# Nanobody variants against a Streptomyces peptidoglycan-binding protein

A phenylalanine in a loop stood out at this site on a Streptomyces peptidoglycan-binding protein, a greasy ring on a surface dotted with charges. The binder was a nanobody (VHH). All structures and binding outcomes here came from computation, and none was measured.

Target sequence: MALVLAAGAPILLDVGTAQAATPTCNTSVSYTTVHGSSTTIPAANRNVSCLLARGNSGNGVKALQLSLNECYGEDLARDGIFGAGTQAALRRAQSQEGQAADGVYGPRTRDALHWRVAGFACDRVNGPG

Starting nanobody: EVQLVESGGGVVQPGRSLRLSCAASGFTIDTRTMHWVRQAPGKGLEWIGNIRLEGITTYNPSLKSLVTISRDDSTNTLYLQMNSLRAEDTAIYYCARSWMRLIEPIFDYWGKGTLVTVSS

The predicted pose of the binder on its target:
Amino acid sequence: MALVLAAGAPILLDVGTAQAATPTCNTSVSYTTVHGSSTTIPAANRNVSCLLARGNSGNGVKALQLSLNECYGEDLARDGIFGAGTQAALRRAQSQEGQAADGVYGPRTRDALHWRVAGFACDRVNGPG
Amino acid sequence: EVQLVESGGGVVQPGRSLRLSCAASGFTIDTRTMHWVRQAPGKGLEWIGNIRLEGITTYNPSLKSLVTISRDDSTNTLYLQMNSLRAEDTAIYYCARSWMRLIEPIFDYWGKGTLVTVSS
């Protein structure tokens, strides 16, 4: 929801009401890819519509780091800490997939990325297939 | 700068065991899939197996009973254990690292190789 309450609205209303409602991906979940393989993606509990950005940590960040390394040739530490290195790697992957390279992981980036799967392949969880 | 340096090769008698090492620098070895590959004299490359980021190993079926791949993350070192060596195991042994572009493995760095000669 992008409705702006102009009169009396807090100064933070411009930061996107829909984004403020979207939880942080503090964990990860097994998920089926578009070609039927299994991968692990960031989640908030079981909710895969979640965000990760600089400063976040946890198993959601680890899942992202693993796929950035395996599917995009990055050399991130698998530490579950979304630092400057993870942000830069995410921007590169976003650019390669035709997304805004803002370094913020969300549902659009989730669907655009290729994720590591068993059998030495990378696949999308949502998208052309 | 990424470097991979194999060691532990040499002359061994048939039936013996040998462990090769691959010291990695410039990256942390558990961030990438690592492979062992060999090349016998006058032959093409033969993939031996790999170890993925979480430590899951996969082997060439023809070699599976003879080899074990392991990794020591604290020393940043990859290992290949070879048992019951035969003359046909004479080869240069390389470690390599990869990433995956869709279904295509991209081997972006290779070691210089270490020679194993199995001879009586």

Residues are numbered sequentially along each chain, not by an antibody scheme. Each trial changed the binder and was compared with the parent sequence, meaning the best design up to that point.

## 1. Arg52→Lys

In CDR2, Arg52 formed a salt bridge with target Glu70, hydrogen-bonded to the Val117 backbone and lay against Phe120, close to the like charge of Arg116. Lysine was predicted to be harmful and was not kept. The variant had no reliable pose, so the cause was uncertain. Lysine may have retained the repulsion without reproducing arginine's compensating hydrogen bonds.

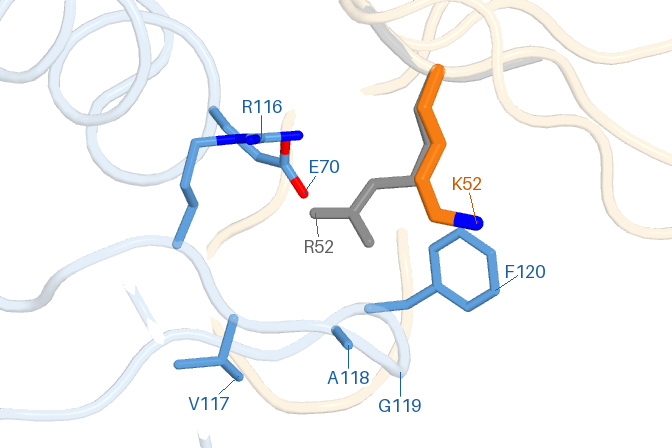
Arg52→Lys laid onto the parent pose, with the old side chain gray, the new one orange and target residues, including Glu70, Arg116 and Phe120, blue. In every panel, a dashed line is a polar contact in that particular model; some don't hold up in repeat predictions, and the text doesn't count them.

## 2. Ile56→Glu

Ile56, also in CDR2, had no lasting contact with the target. The change was predicted to be very helpful and entered the parent sequence. Glu56 formed a salt bridge with target Arg116, which already paired with binder Glu54. Binder Thr31 also settled against target Asp75, and binder Glu54 against target Leu66. The gain probably came from giving an idle position a complementary charge.

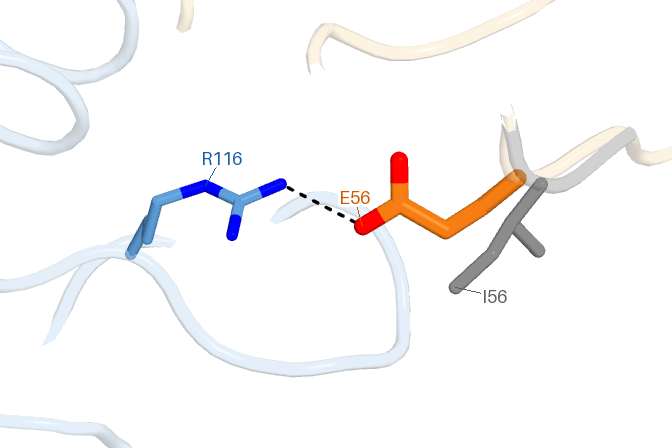
Ile56→Glu with target Arg116.

## 3. Arg32→His + Leu53→Ser + Trp99→Asn

Arg32 in CDR1 paired with target Asp75 and hydrogen-bonded to the backbone of Gly73 and Glu74. Binder Leu53 in CDR2 rested on target Leu66, Glu70 and Arg78, while Trp99 in CDR3 covered target Cys71, Tyr72 and Gly73. Together the changes were predicted to be very harmful, and all were dropped. No dependable pose emerged. Shorter, polar side chains probably sacrificed packing, though no single change could be blamed.

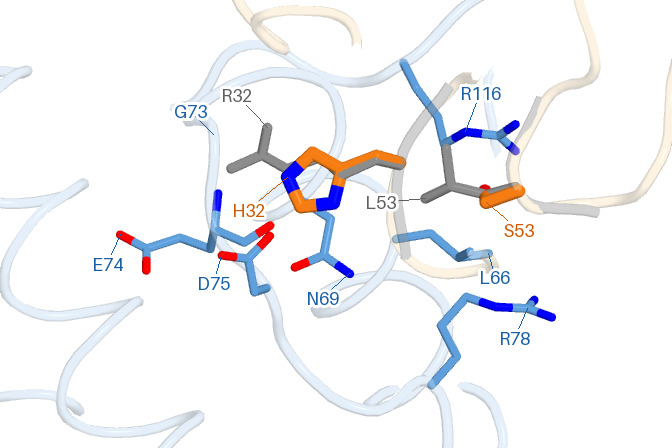
Leu53→Ser and Arg32→His laid onto the parent pose, near target Leu66, Gly73, Asp75 and Arg78.

## 4. Glu54→Asp

Glu54 in CDR2 touched target Leu66 and formed a salt bridge with Arg116. Shortening it by one carbon was predicted to be very harmful, so glutamate stayed. Asp54 still paired with target Arg116 but no longer reached Leu66, and among other shifts, binder Glu56 lost its salt bridge. The longer side chain seemingly let both acids share the arginine.

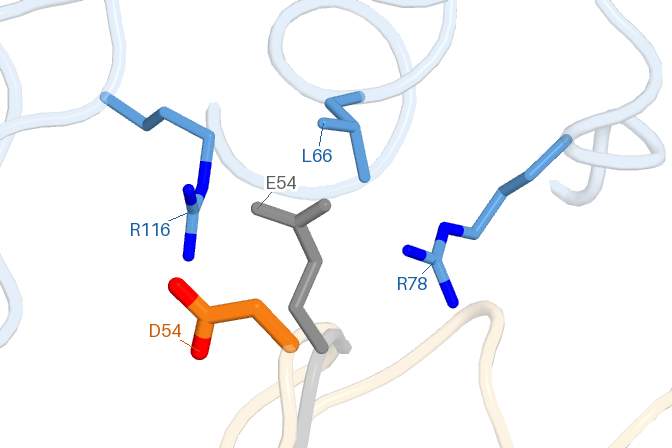
Glu54→Asp with target Leu66, Arg78 and Arg116.

## 5. Glu56→Tyr

Binder Glu56 was paired with target Arg116. Tyrosine in its place was predicted to be very harmful and was discarded. The variant could not be placed with confidence. Since isoleucine and tyrosine both fared far worse than glutamate, negative charge probably mattered more here than hydrophobic bulk.

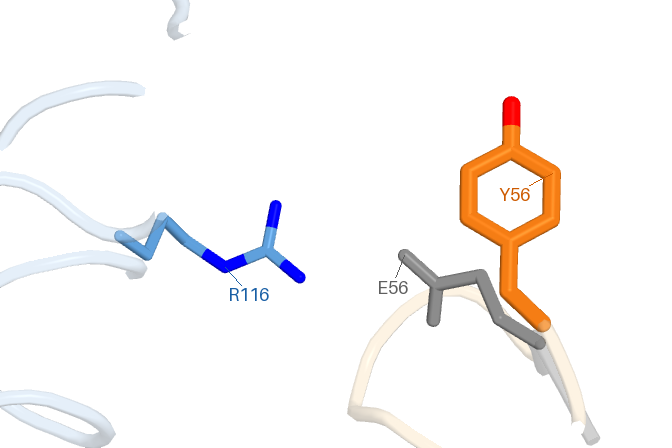
Glu56→Tyr with target Arg116.

## 6. Leu102→Gly

In CDR3, Leu102 leaned on target His114 and shared a backbone-to-backbone hydrogen bond with Cys122. Removing the side chain was predicted to be helpful, and Gly102 was carried forward. The hydrogen bond survived, while the His114 contact disappeared, as did that of binder Asn50 with target Phe120. These losses did not explain the gain, though glycine's flexibility may have eased pairing with the target strand.

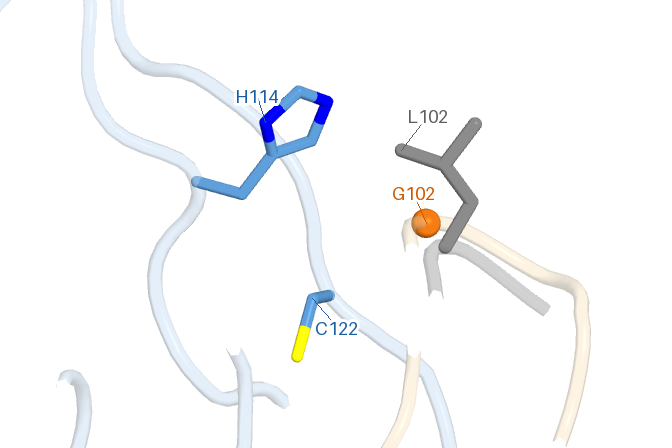
Leu102→Gly with target His114 and Cys122.

## 7. Arg52→Gly

Binder Arg52 still bonded to target Glu70 and the Val117 backbone, near the positive Arg116. Glycine was predicted to be harmless but no better, and the parent sequence stood. Gly52 only grazed target Phe120, but binder Asn50 and Glu56 now lay against that ring, while some other contacts lapsed. Lost bonds may have been offset by new packing and relief from repulsion, a relief that lysine could not offer.

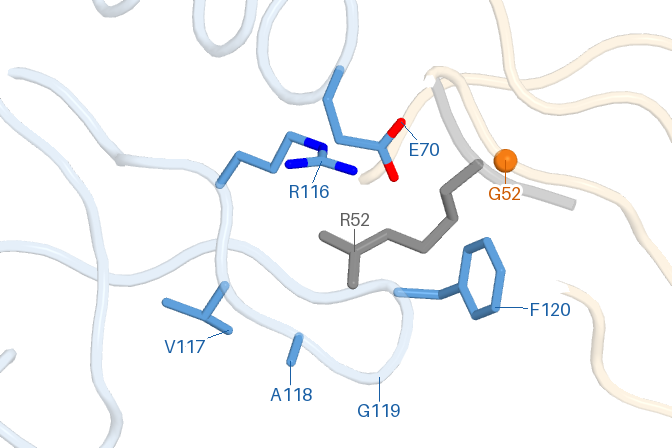
Arg52→Gly with target Glu70, Arg116, Val117 and Phe120.

## 8. Trp99→Tyr

Binder Trp99 lay across target Cys71, Tyr72 and Gly73, where a helix ran into a loop. The smaller aromatic was predicted to be harmful and was not adopted. Tyr99 reached target Tyr72 and Gly73 but missed Cys71, and binder Arg32 lost its bond to the target's Glu74 backbone. Tryptophan's fused rings probably covered this patch more fully.

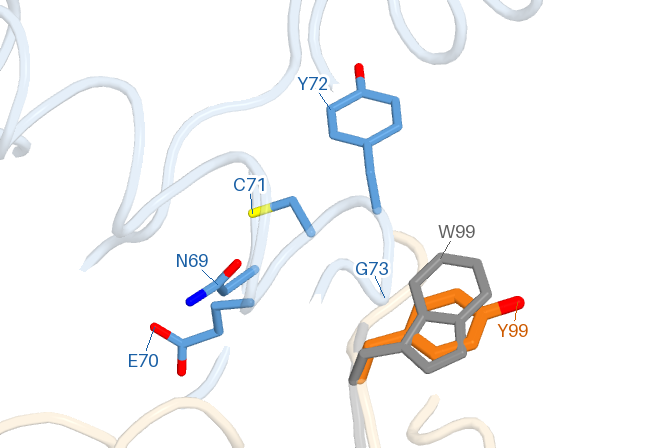
Trp99→Tyr with target Cys71, Tyr72 and Gly73.

## 9. Thr31→His + Arg52→Gly + Thr58→Leu

Thr31 in CDR1 touched target Asp75 and bonded through its backbone to Asn69. In CDR2, Arg52 held target Glu70 and Val117, while binder Thr58 had no stable partner. The combination was predicted to be helpful and became the parent sequence.

His31 kept the bond to target Asn69, hydrogen-bonded to Asp75 and the backbone of Asp75 and Leu76, and lay along that loop as far as Ala77. Binder Leu58, Asn50 and Glu56 gathered on target Phe120. Binder Asp30 and Arg32 lost their salt bridges to target Arg78 and Asp75, respectively. Since Gly52 alone had been neutral, the gain plausibly involved histidine's polar ring, leucine's nonpolar surface or both, but their shares were not separated.

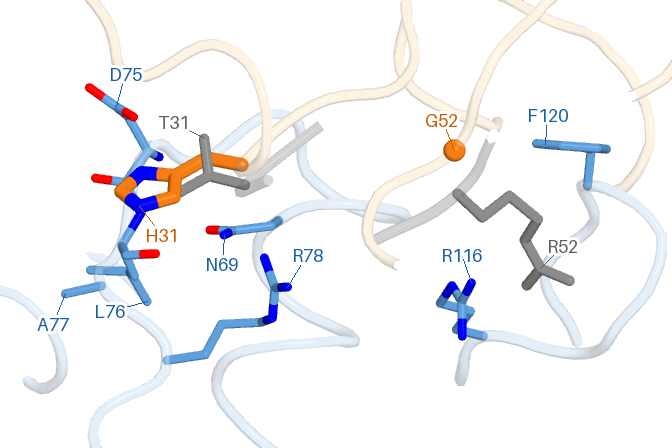
Thr31→His and Arg52→Gly with target Asn69, Asp75, Leu76, Ala77 and Phe120.

## 10. Met100→Ile

Met100 in CDR3 made a backbone-to-backbone hydrogen bond with target Glu70 and nestled among Glu70, Phe120 and Ala121. With isoleucine predicted to be harmless but no improvement, methionine remained. Ile100 preserved those contacts and also touched target Cys122, suggesting that either hydrophobic shape could fill the space.

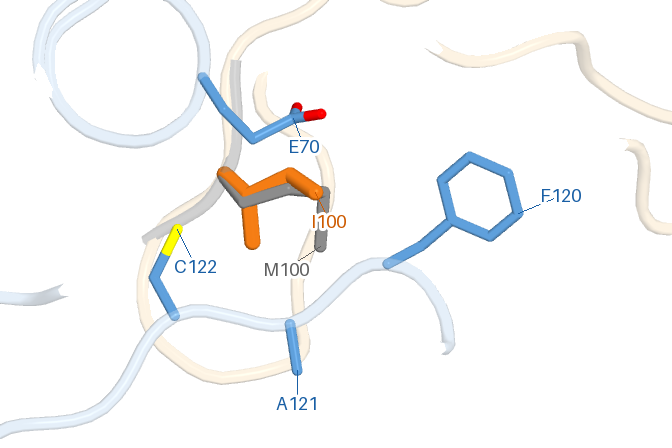
Met100→Ile with target Glu70, Phe120, Ala121 and Cys122.

## 11. Leu53→Val

Binder Leu53 sat against Leu66 and Glu70 on a target helix, its backbone bonded to target Arg78. Though chemically modest, the change was predicted to be very harmful and was rejected. Val53 retained only the Leu66 contact, and binder His31 lost its bond to the target's Asp75 backbone. Valine, shorter and branched nearer the main chain, probably could not seat the loop in the same way.

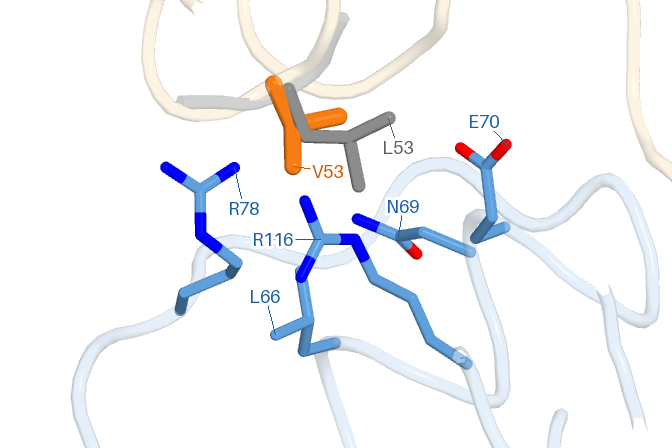
Leu53→Val with target Leu66, Glu70 and Arg78.

## 12. Thr28→Arg

Thr28 in CDR1 hydrogen-bonded through its backbone to target Asp75. Arginine was predicted to be neutral, leaving the parent sequence as it was. Arg28 made the same bond and no salt bridge, so the side chain appeared to matter little.

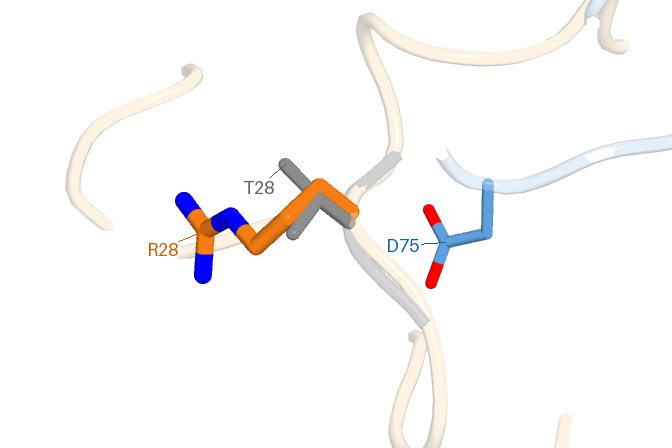
Thr28→Arg with target Asp75.

## 13. His31→Leu + Arg32→Ser + Leu53→His

Binder His31 engaged target Asn69 and the loop from Asp75 to Ala77, binder Arg32 held target Gly73, and binder Leu53 met target Leu66, Glu70 and Arg78. Replacing all three was predicted to be very harmful, and none of the changes was kept. The pose was too uncertain to interpret. Lost hydrogen bonds in CDR1 and a polar ring in leucine's place could each have contributed.

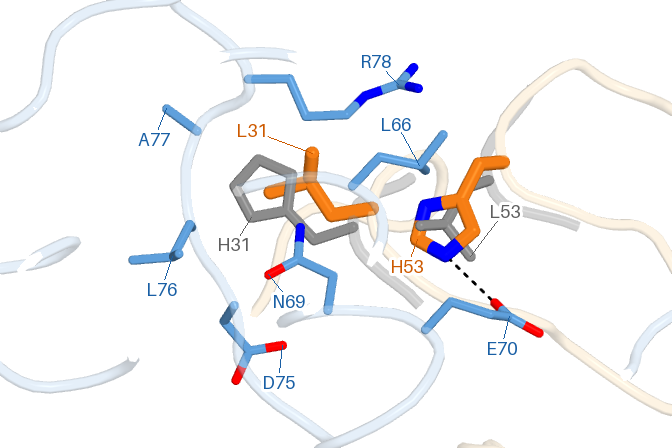
His31→Leu and Leu53→His laid onto the parent pose, near target Leu66, Glu70, Asp75 and Leu76.

## 14. Phe27→Tyr

Phe27 in CDR1 only brushed target Asp75. Adding a hydroxyl was predicted to be harmless, without benefit, and phenylalanine stayed. Tyr27 was equally peripheral, which probably explained the indifference.

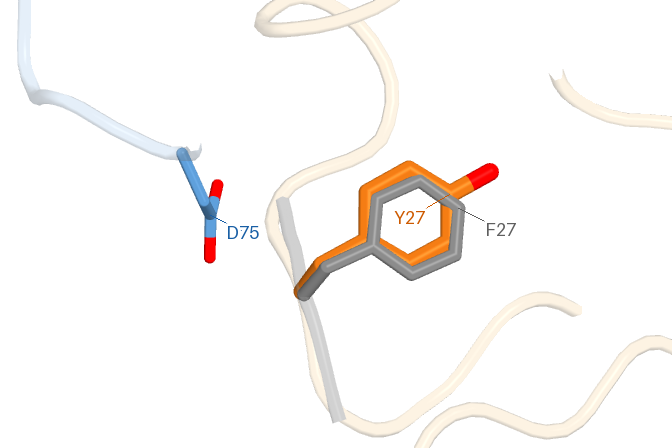
Phe27→Tyr with target Asp75.

## 15. Arg32→Ala

Binder Arg32 lay on target Gly73 and hydrogen-bonded to its backbone. Trimming it to alanine was predicted to be harmful, so arginine was retained. Ala32 made no persistent contact, binder His31 lost part of its hold on target Asn69, Asp75 and Ala77, and binder Glu56 came near the like charge of target Glu70. Even without its earlier salt bridge, arginine seemed to steady CDR1.

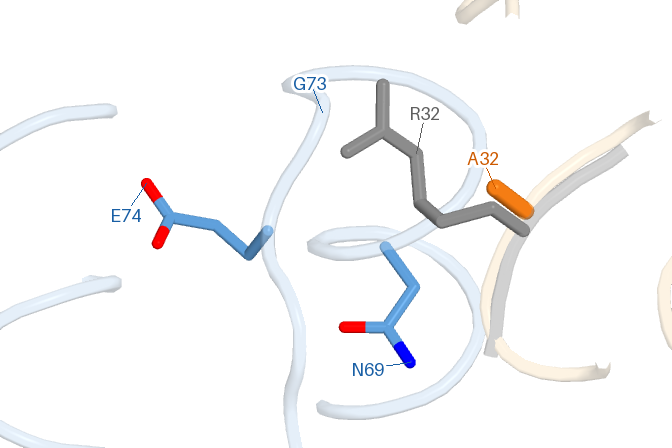
Arg32→Ala with target Asn69, Gly73 and Glu74.

## The best design and what the target favored

The best design came from trial 9 and carried Thr31→His + Arg52→Gly + Ile56→Glu + Thr58→Leu + Leu102→Gly. It was predicted to be far better than the start, with a confidently modelled interface.

Final sequence: EVQLVESGGGVVQPGRSLRLSCAASGFTIDHRTMHWVRQAPGKGLEWIGNIGLEGETLYNPSLKSLVTISRDDSTNTLYLQMNSLRAEDTAIYYCARSWMRGIEPIFDYWGKGTLVTVSS

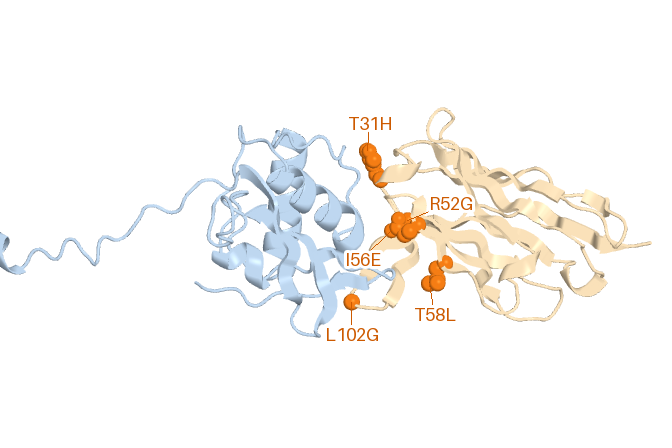
The whole final complex, with the target pale blue, the binder pale orange and side chains that differ from the start as orange spheres.

The predictions favored glutamates at binder positions 54 and 56, both reaching target Arg116, along with leucine at 53 against target Leu66 and Glu70, and tryptophan at 99 over target Cys71 to Gly73. In CDR1, they favored arginine at 32 on the target's Gly73 backbone. Binder His31 along the target's Asp75 loop and binder Leu58 on target Phe120 were favored as a set with Gly52. In CDR3, where backbone met backbone, position 100 accepted methionine or isoleucine, and 102 did better as glycine than leucine. Binder positions 27 and 28 tolerated the changes tried.

The predictions argued against lysine at binder position 52, an uncharged residue at 56 and smaller side chains at 32, 53, 54 or 99. Even Glu54→Asp and Leu53→Val carried large predicted costs, suggesting that at these positions a side chain's reach mattered as much as its chemical class.